Interviewer: The target is a bacterial nicotinamidase.

Target sequence: MINKMIAGAGMKIFKGGIQMEVSMDKDHTGVIVVDVQGDFTHFKKGSLAVQNTDQDYIDAVLSTTKQLKSKGYKIFATQDFHPENHISFYTSHKNKSAYETIDVEGRTQVLWPPHCVRGAENTEILIDKNLFTATIQKGMNPKYDSYSGFFDDVGMATGLDDLLKSHGITTLLIYGLATDYCVKATAMDALKSGFKVILVEELCKGVALDTTASALEEMRSAGIKIISRVSDLPSF

Starting binder: MTDDERRLFGFAMAIAHFLRKLRDRYGDVDEDQVRAEVREAMRRVGADPNDPAEFRKHFRAVVAQHGLDL

Predicted starting complex, target first:
Amino acid sequence: MINKMIAGAGMKIFKGGIQMEVSMDKDHTGVIVVDVQGDFTHFKKGSLAVQNTDQDYIDAVLSTTKQLKSKGYKIFATQDFHPENHISFYTSHKNKSAYETIDVEGRTQVLWPPHCVRGAENTEILIDKNLFTATIQKGMNPKYDSYSGFFDDVGMATGLDDLLKSHGITTLLIYGLATDYCVKATAMDALKSGFKVILVEELCKGVALDTTASALEEMRSAGIKIISRVSDLPSF
Amino acid sequence: MTDDERRLFGFAMAIAHFLRKLRDRYGDVDEDQVRAEVREAMRRVGADPNDPAEFRKHFRAVVAQHGLDL
Repeated sequence: MINKMIAGAGMKIFKGGIQMEVSMDKDHTGVIVVDVQGDFTHFKKGSLAVQNTDQDYIDAVLSTTKQLKSKGYKIFATQDFHPENHISFYTSHKNKSAYETIDVEGRTQVLWPPHCVRGAENTEILIDKNLFTATIQKGMNPKYDSYSGFFDDVGMATGLDDLLKSHGITTLLIYGLATDYCVKATAMDALKSGFKVILVEELCKGVALDTTASALEEMRSAGIKIISRVSDLPSF
Repeated sequence: MTDDERRLFGFAMAIAHFLRKLRDRYGDVDEDQVRAEVREAMRRVGADPNDPAEFRKHFRAVVAQHGLDL
């Protein structure tokens, strides 16, 4: 009985006694799972772990992504994927400590603990990769960091925009890590690239409460639709 | 991201790192309470609220005042 409202038909909206059907077009809606990797989770004791990223979080992301795939949505992932000598690592610079900043050609570069290094276990995406139509790796150039899944810090494209458009995608469901940084950057760049954007808040985890609240408000003000869970979608 | 947003991101992750070290050593920690105590200590001496080195210094001092070691 409950599943009848999910399959292929939009949620009906009453307005003055007339039903107005709203539905998701699965053929033109893609999913982006942002940076759900060992180094960003407490579950894997990652070097840049985001709070509230235990086993229950990973299981929720996996379960929901499986449901979306089974309903016909194409699933894409982004992956931080750095060389050992990446500019963003404090270990790549003499006499520097983690979380310091340096100026690089007029840009502020934060220096992180080494994370998401190519070949390391905690660089792996933590949900079943067989679910993904494609994975976009980012931060591979040793000179440039990339918080957004779409563009690096100097505006060079990752290829995600072209890939999504080659699949006919016009609407994106976005979730992952972290709400206030890589998720926000990816969602905002998706808007700039012409996509309709829906953020699934329950599957996002933020670094801090205040920056998460600010990021959600900024995304909402920019025109990103924020839903609590995927069951809130009209055609879920 | 702007340069200021990058600095704030680095600062937020630094705070999260230090709070994680407290949590790993001592168990459940009221992270918002710790942040508030550190910010108040910084305010009392006019320290730059956006300087991670100043936050680290005052964080360690607050932790020590509670008889804890980092």

Designer: Every structure and binding outcome here is predicted from a modelled interface, not measured.

Interviewer: What does Phe9→Trp do in the binder's first helix?

Designer: It is predicted to be strongly deleterious. Phe9 sits against the target's aromatic Trp112, Tyr147 and Tyr181, whereas the variant has no reliable placement. The larger ring probably does not fit, and the starting design stays.

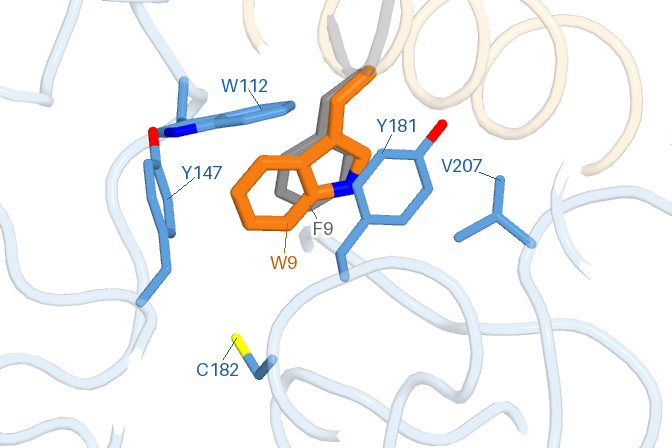
Phe9→Trp, with the old side chain gray, the new one orange and target residues, including Trp112, Tyr147 and Tyr181, blue. Each close-up shows one of several predicted models, with close polar atoms joined by dashes; the discussion ignores those that don't recur across predictions.

Interviewer: And Arg20→Asp, further along that helix?

Designer: That is predicted to be beneficial, making it the best design so far. Arg20 hydrogen-bonds to the backbone of target Gly46, while aspartate only grazes target His42. Elsewhere, binder Arg60 gains a hydrogen bond to the backbone of target Ala98, so the binder may settle differently. Asp20 carries forward.

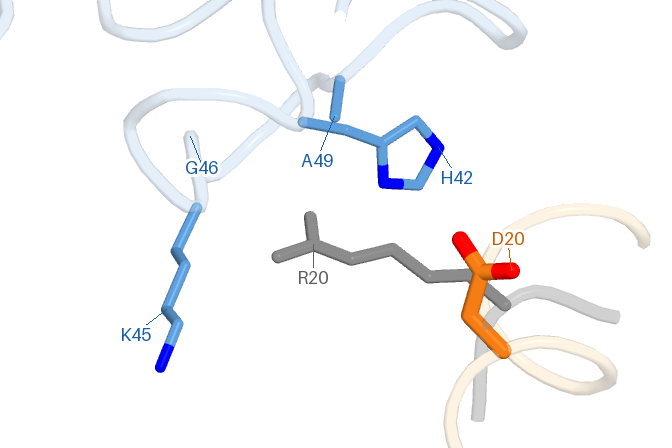
Arg20→Asp beside target His42, Lys45 and Gly46.

Interviewer: How does Phe9→His fare on that background?

Designer: The prediction is strongly deleterious. Histidine hydrogen-bonds to the backbone of target Asp180 and rests against Tyr181 and Thr211, but gives up Trp112 and Tyr147. A polar bond seems a poor exchange for that aromatic packing, so Phe9 stays.

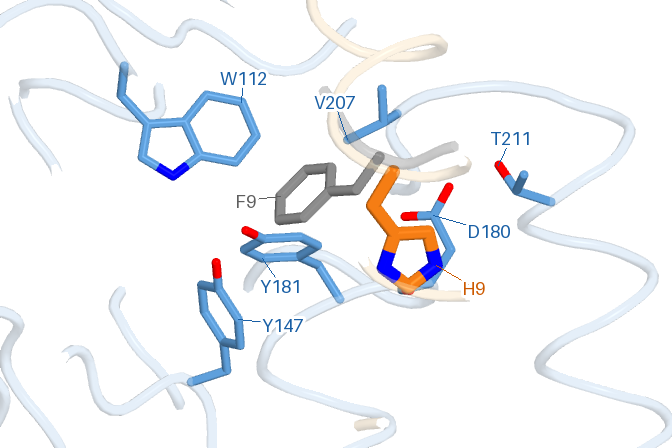
Phe9→His among target Trp112, Tyr147, Asp180 and Tyr181.

Interviewer: What about Arg7→Gln + Met13→Ile + His17→Ile?

Designer: Together they are predicted to be highly deleterious, with no dependable bound structure. In the best design so far, Arg7 hydrogen-bonds to target Thr108, His17 lies on target Tyr99, and Met13 nestles among target Leu48, Tyr99, Trp112 and Val207. Branched isoleucine may fit less well than flexible methionine, but the three effects cannot be separated.

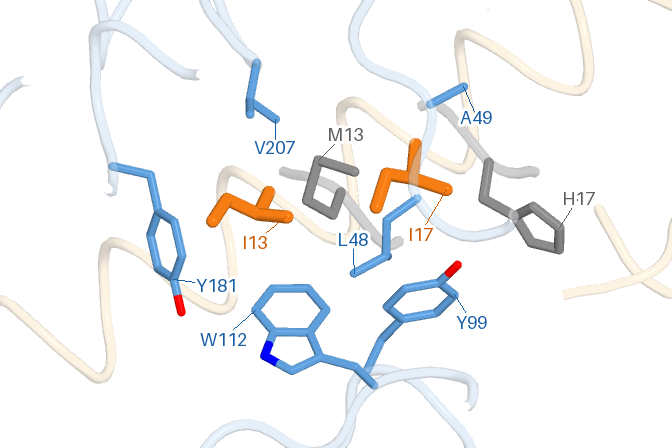
Met13→Ile and His17→Ile near target Leu48, Tyr99 and Trp112.

Interviewer: And Asp3→Tyr + Phe9→Val + Ala14→His?

Designer: This variant is also predicted to be strongly deleterious, and its position on the target is uncertain. It replaces Asp3, which bonds to the backbone of target Thr108, removes the Phe9 ring, and adds bulk where Ala14 meets target Tyr99. Any of these could be responsible.

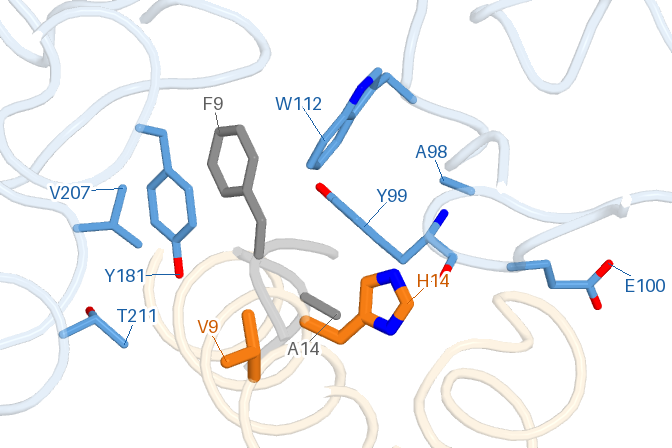
Phe9→Val and Ala14→His, overlaid on the earlier pose, with target Tyr99, Trp112 and Tyr181.

Interviewer: What comes of Phe9→Glu + Asp20→Gly + Arg60→Val?

Designer: A large deleterious effect is predicted, without a trustworthy complex. Glutamate would bring charge into the target's aromatic cluster, glycine can loosen the first helix, and valine cannot make the third-helix Arg60's side-chain bond to target Ala98. Their individual shares are unknown.

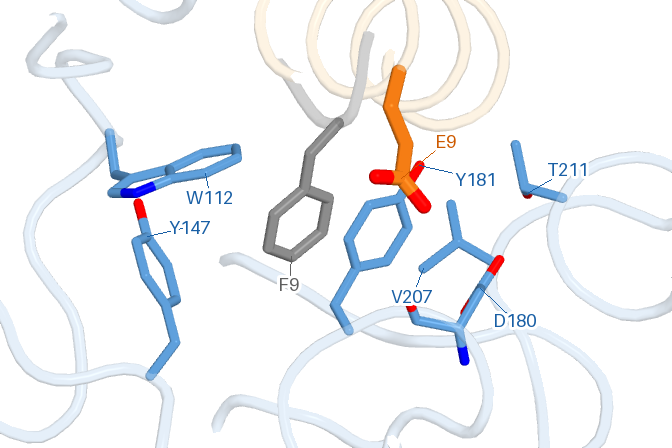
Phe9→Glu, overlaid on the earlier pose, with target Trp112, Tyr147 and Tyr181.

Interviewer: How about Arg6→Glu + Leu8→Phe + Met13→Glu?

Designer: It is predicted to be severely deleterious, and no binding mode emerges clearly. Arg6 forms a salt bridge with target Asp153, which glutamate would be expected to repel. Leu8, against target Thr211, becomes bulkier, and Met13's largely nonpolar site receives a charge. All are plausible costs.

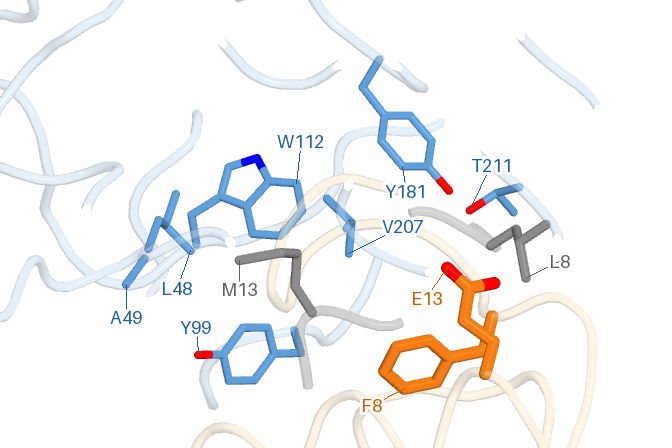
Met13→Glu and Leu8→Phe, overlaid on the earlier pose, with target Leu48, Trp112 and Thr211.

Interviewer: What does Asp3→Asn do alone?

Designer: It is predicted to be neutral. Asparagine keeps the backbone bond to target Thr108, adds one to Gly106 and leans on Arg107. Binder Arg6 meanwhile trades packing on target Tyr147 for Arg107. The added contacts bring no clear gain, so Asp3 stays.

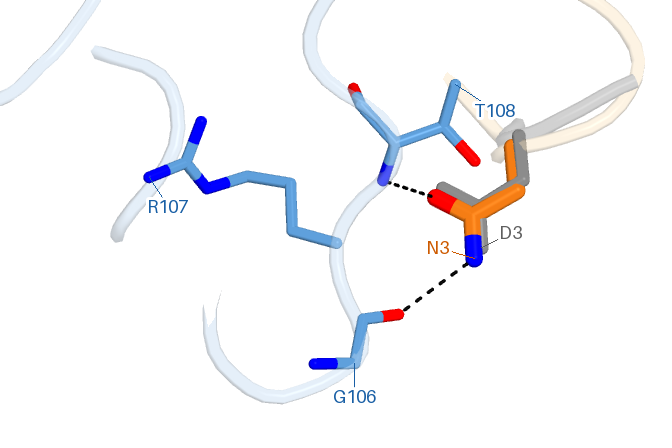
Asp3→Asn beside target Gly106, Arg107 and Thr108.

Interviewer: And Met13→Asp + Ala14→Glu + Arg56→His?

Designer: That combination is predicted to be strongly deleterious and cannot be placed reliably. Two acids would face the patch around target Tyr99, where shedding their water is probably costly. The variant also replaces Arg56 in the third helix, which bonds to that tyrosine's backbone and touches target Glu100.

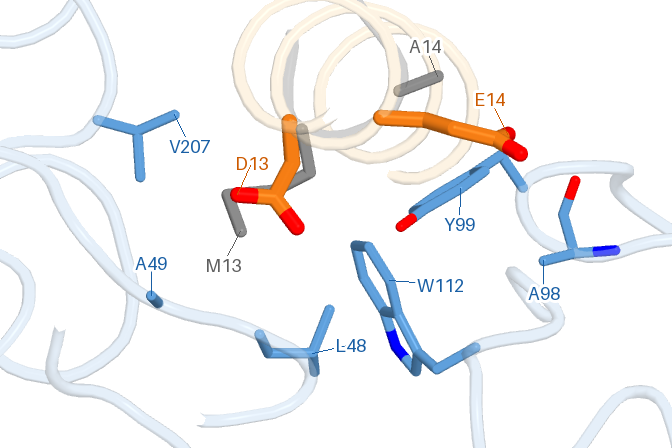
Met13→Asp and Ala14→Glu, overlaid on the earlier pose, with target Leu48, Tyr99 and Trp112.

Interviewer: What about Met13→Gln by itself?

Designer: The prediction is again strongly deleterious, with no convincing bound arrangement. Glutamine is uncharged and about as long as methionine, but its tip is polar. This isolates position 13 and suggests that target Leu48, Tyr99, Trp112 and Val207 need a nonpolar partner.

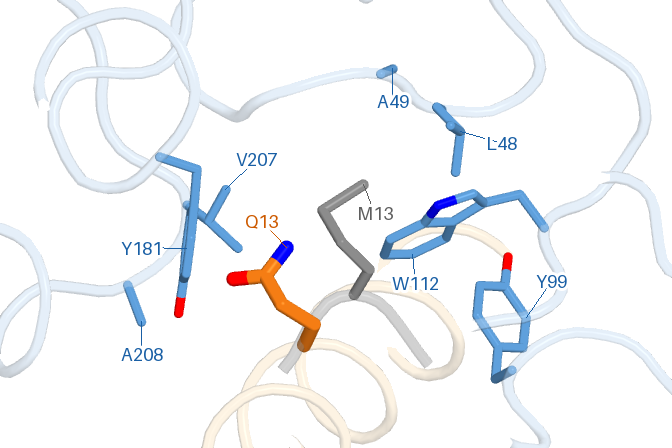
Met13→Gln, overlaid on the earlier pose, with target Leu48, Tyr99, Trp112 and Val207.

Interviewer: How does Asp3→Ser compare?

Designer: It comes out neutral in the prediction and is not kept. Serine still hydrogen-bonds to target Thr108, though aspartate's packing disappears and binder Arg7 loses its hold on that threonine. Binder Asp20 now rests against target His42. Position 3 appears to tolerate several small polar side chains.

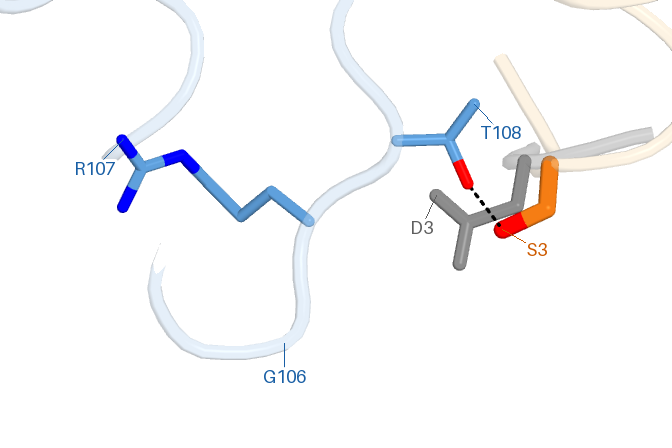
Asp3→Ser beside target Gly106, Arg107 and Thr108.

Interviewer: And Arg60→Lys?

Designer: That too is predicted to be neutral. Lysine loses the backbone bond to target Ala98 and merely brushes Ser97. The bond therefore seems dispensable, and is unlikely to explain the gain from Arg20→Asp. Arg60 stays.

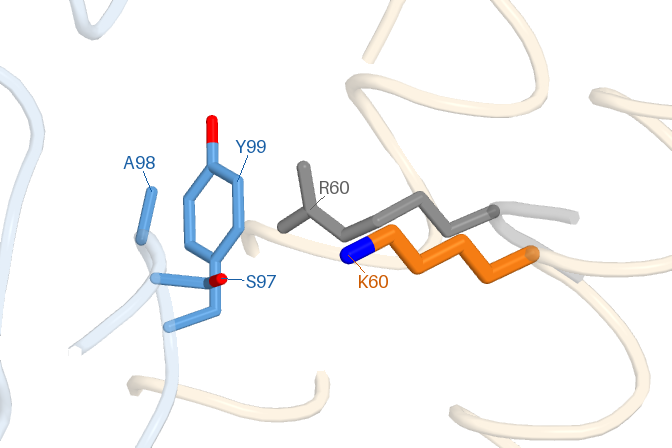
Arg60→Lys near target Ser97, Ala98 and Tyr99.

Interviewer: What happens with Met1→Phe + Leu8→Asn + Ala14→Ile?

Designer: They are predicted to be highly deleterious, leaving the complex unresolved. Met1, just ahead of the first helix, lies against target Tyr147 and Tyr181. A rigid ring there, lost leucine packing on target Thr211, or crowding at target Tyr99 could each contribute.

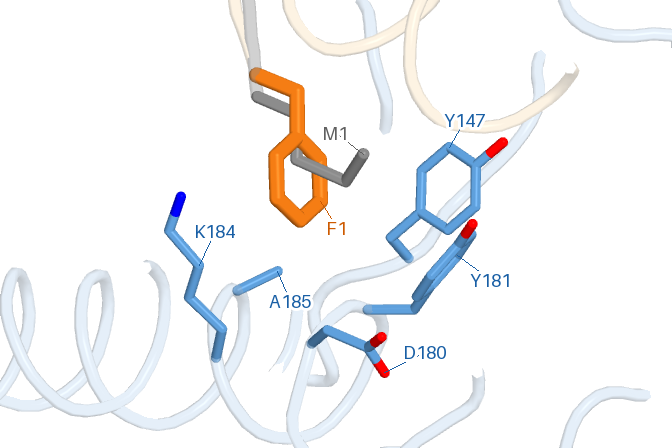
Met1→Phe near target Tyr147, Tyr181 and Lys184.

Interviewer: And Met13→Trp + Ala14→Ile + Arg56→Tyr?

Designer: A strongly deleterious result is predicted, again with no reliable placement. All three original residues touch target Tyr99. Positions 13 and 14 remain hydrophobic but grow, so overfilling is a reasonable guess, though losing Arg56 may also matter.

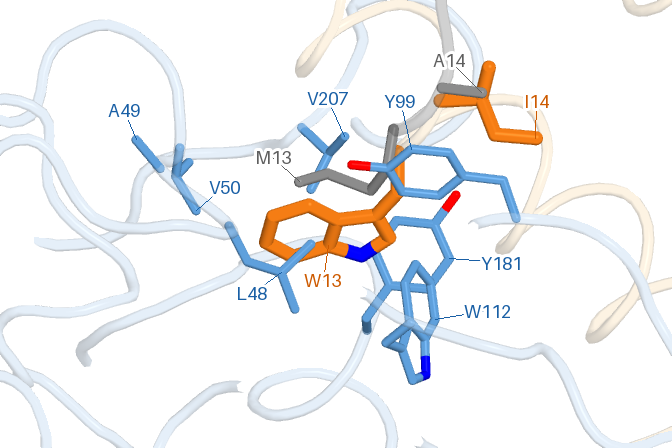
Met13→Trp and Ala14→Ile near target Leu48, Tyr99 and Trp112.

Interviewer: What does Asp20→Lys do?

Designer: It is predicted to be strongly deleterious. Aspartate hardly reaches target His42, yet with lysine the binder has no credible bound position. Since aspartate also outperforms arginine, positive charge may be unfavorable here, but the contacts do not explain so large a loss.

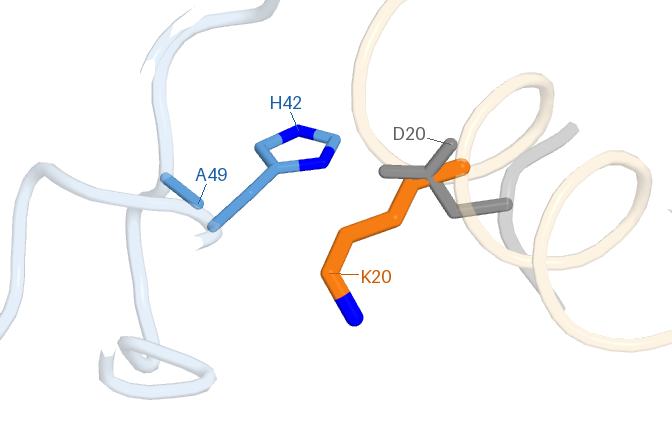
Asp20→Lys near target His42 and Ala49.

Interviewer: How about Asp3→Asn + Asp30→Thr + Asp69→Arg?

Designer: This is predicted to be strongly beneficial, and all three mutations are kept. Asn3 retains the backbone bond to target Thr108, adds bonds to Thr108 and the Gly106 backbone, and rests on Arg107. The backbone of binder Phe9 gains a bond to target Tyr181. Binder Arg6 shifts from target Tyr147 to Arg107 despite their like charges, while Met13 loses contact with target Tyr99 and Arg60 with target Ala98.

Binder loop positions 30 and 69 make no lasting target contact before or after. Because Asp3→Asn alone is neutral, one or both probably contribute, perhaps through overall charge or the binder's shape. The contacts do not settle how.

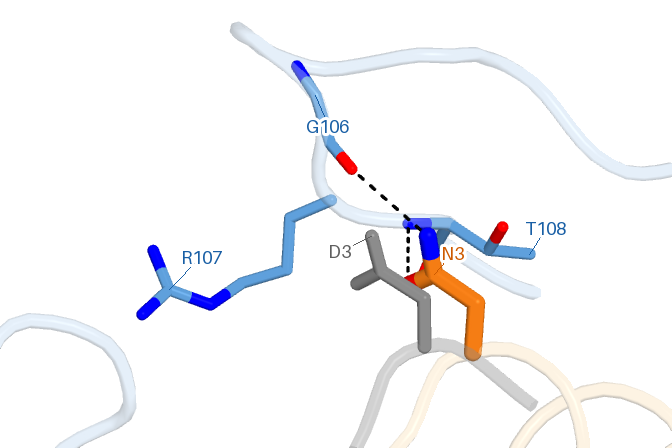
Asp3→Asn with target Gly106, Arg107 and Thr108.

Interviewer: Which design is best overall?

Designer: The one carrying Asp3→Asn + Arg20→Asp + Asp30→Thr + Asp69→Arg, which is predicted to bind far better than the start.

Its sequence: MTNDERRLFGFAMAIAHFLDKLRDRYGDVTEDQVRAEVREAMRRVGADPNDPAEFRKHFRAVVAQHGLRL

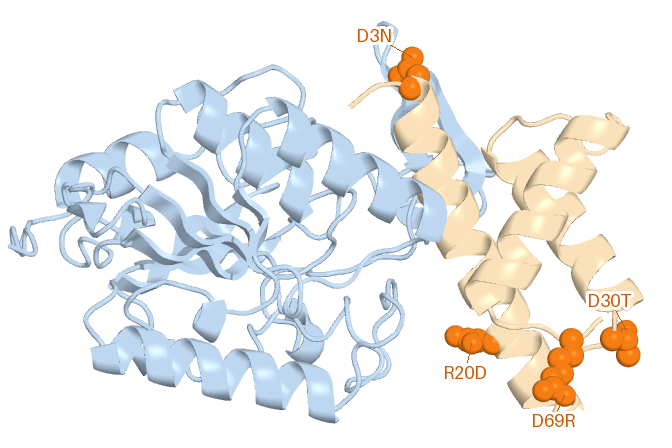
The whole complex, with the target pale blue, the binder pale orange and side chains that differ from the start as orange spheres.

Interviewer: What does this target want from a binder?

Designer: The predictions favor a helix with two closely fitted nonpolar anchors: Phe9 against target Trp112, Tyr147, Tyr181 and Val207, and Met13 against target Leu48, Trp112 and Val207. Every variant altering either fares much worse. They also favor aspartate at binder position 20 and accept a small hydrogen-bonding residue at position 3, facing target Thr108.

The best design has further contacts whose value is not tested individually. Binder Glu5 and Arg6 form salt bridges with target Lys184 and Asp153, respectively. Binder Ala14, His17, Phe18 and Arg44 gather around target Tyr99, and binder Gln65 and His66 bond to target Gln51.

The predictions argue against a larger or more polar ring at position 9, a polar side chain at 13 and positive charge at 20. Bulk at 14 and charge reversal at 6 are also suspect, though both appear only alongside other mutations.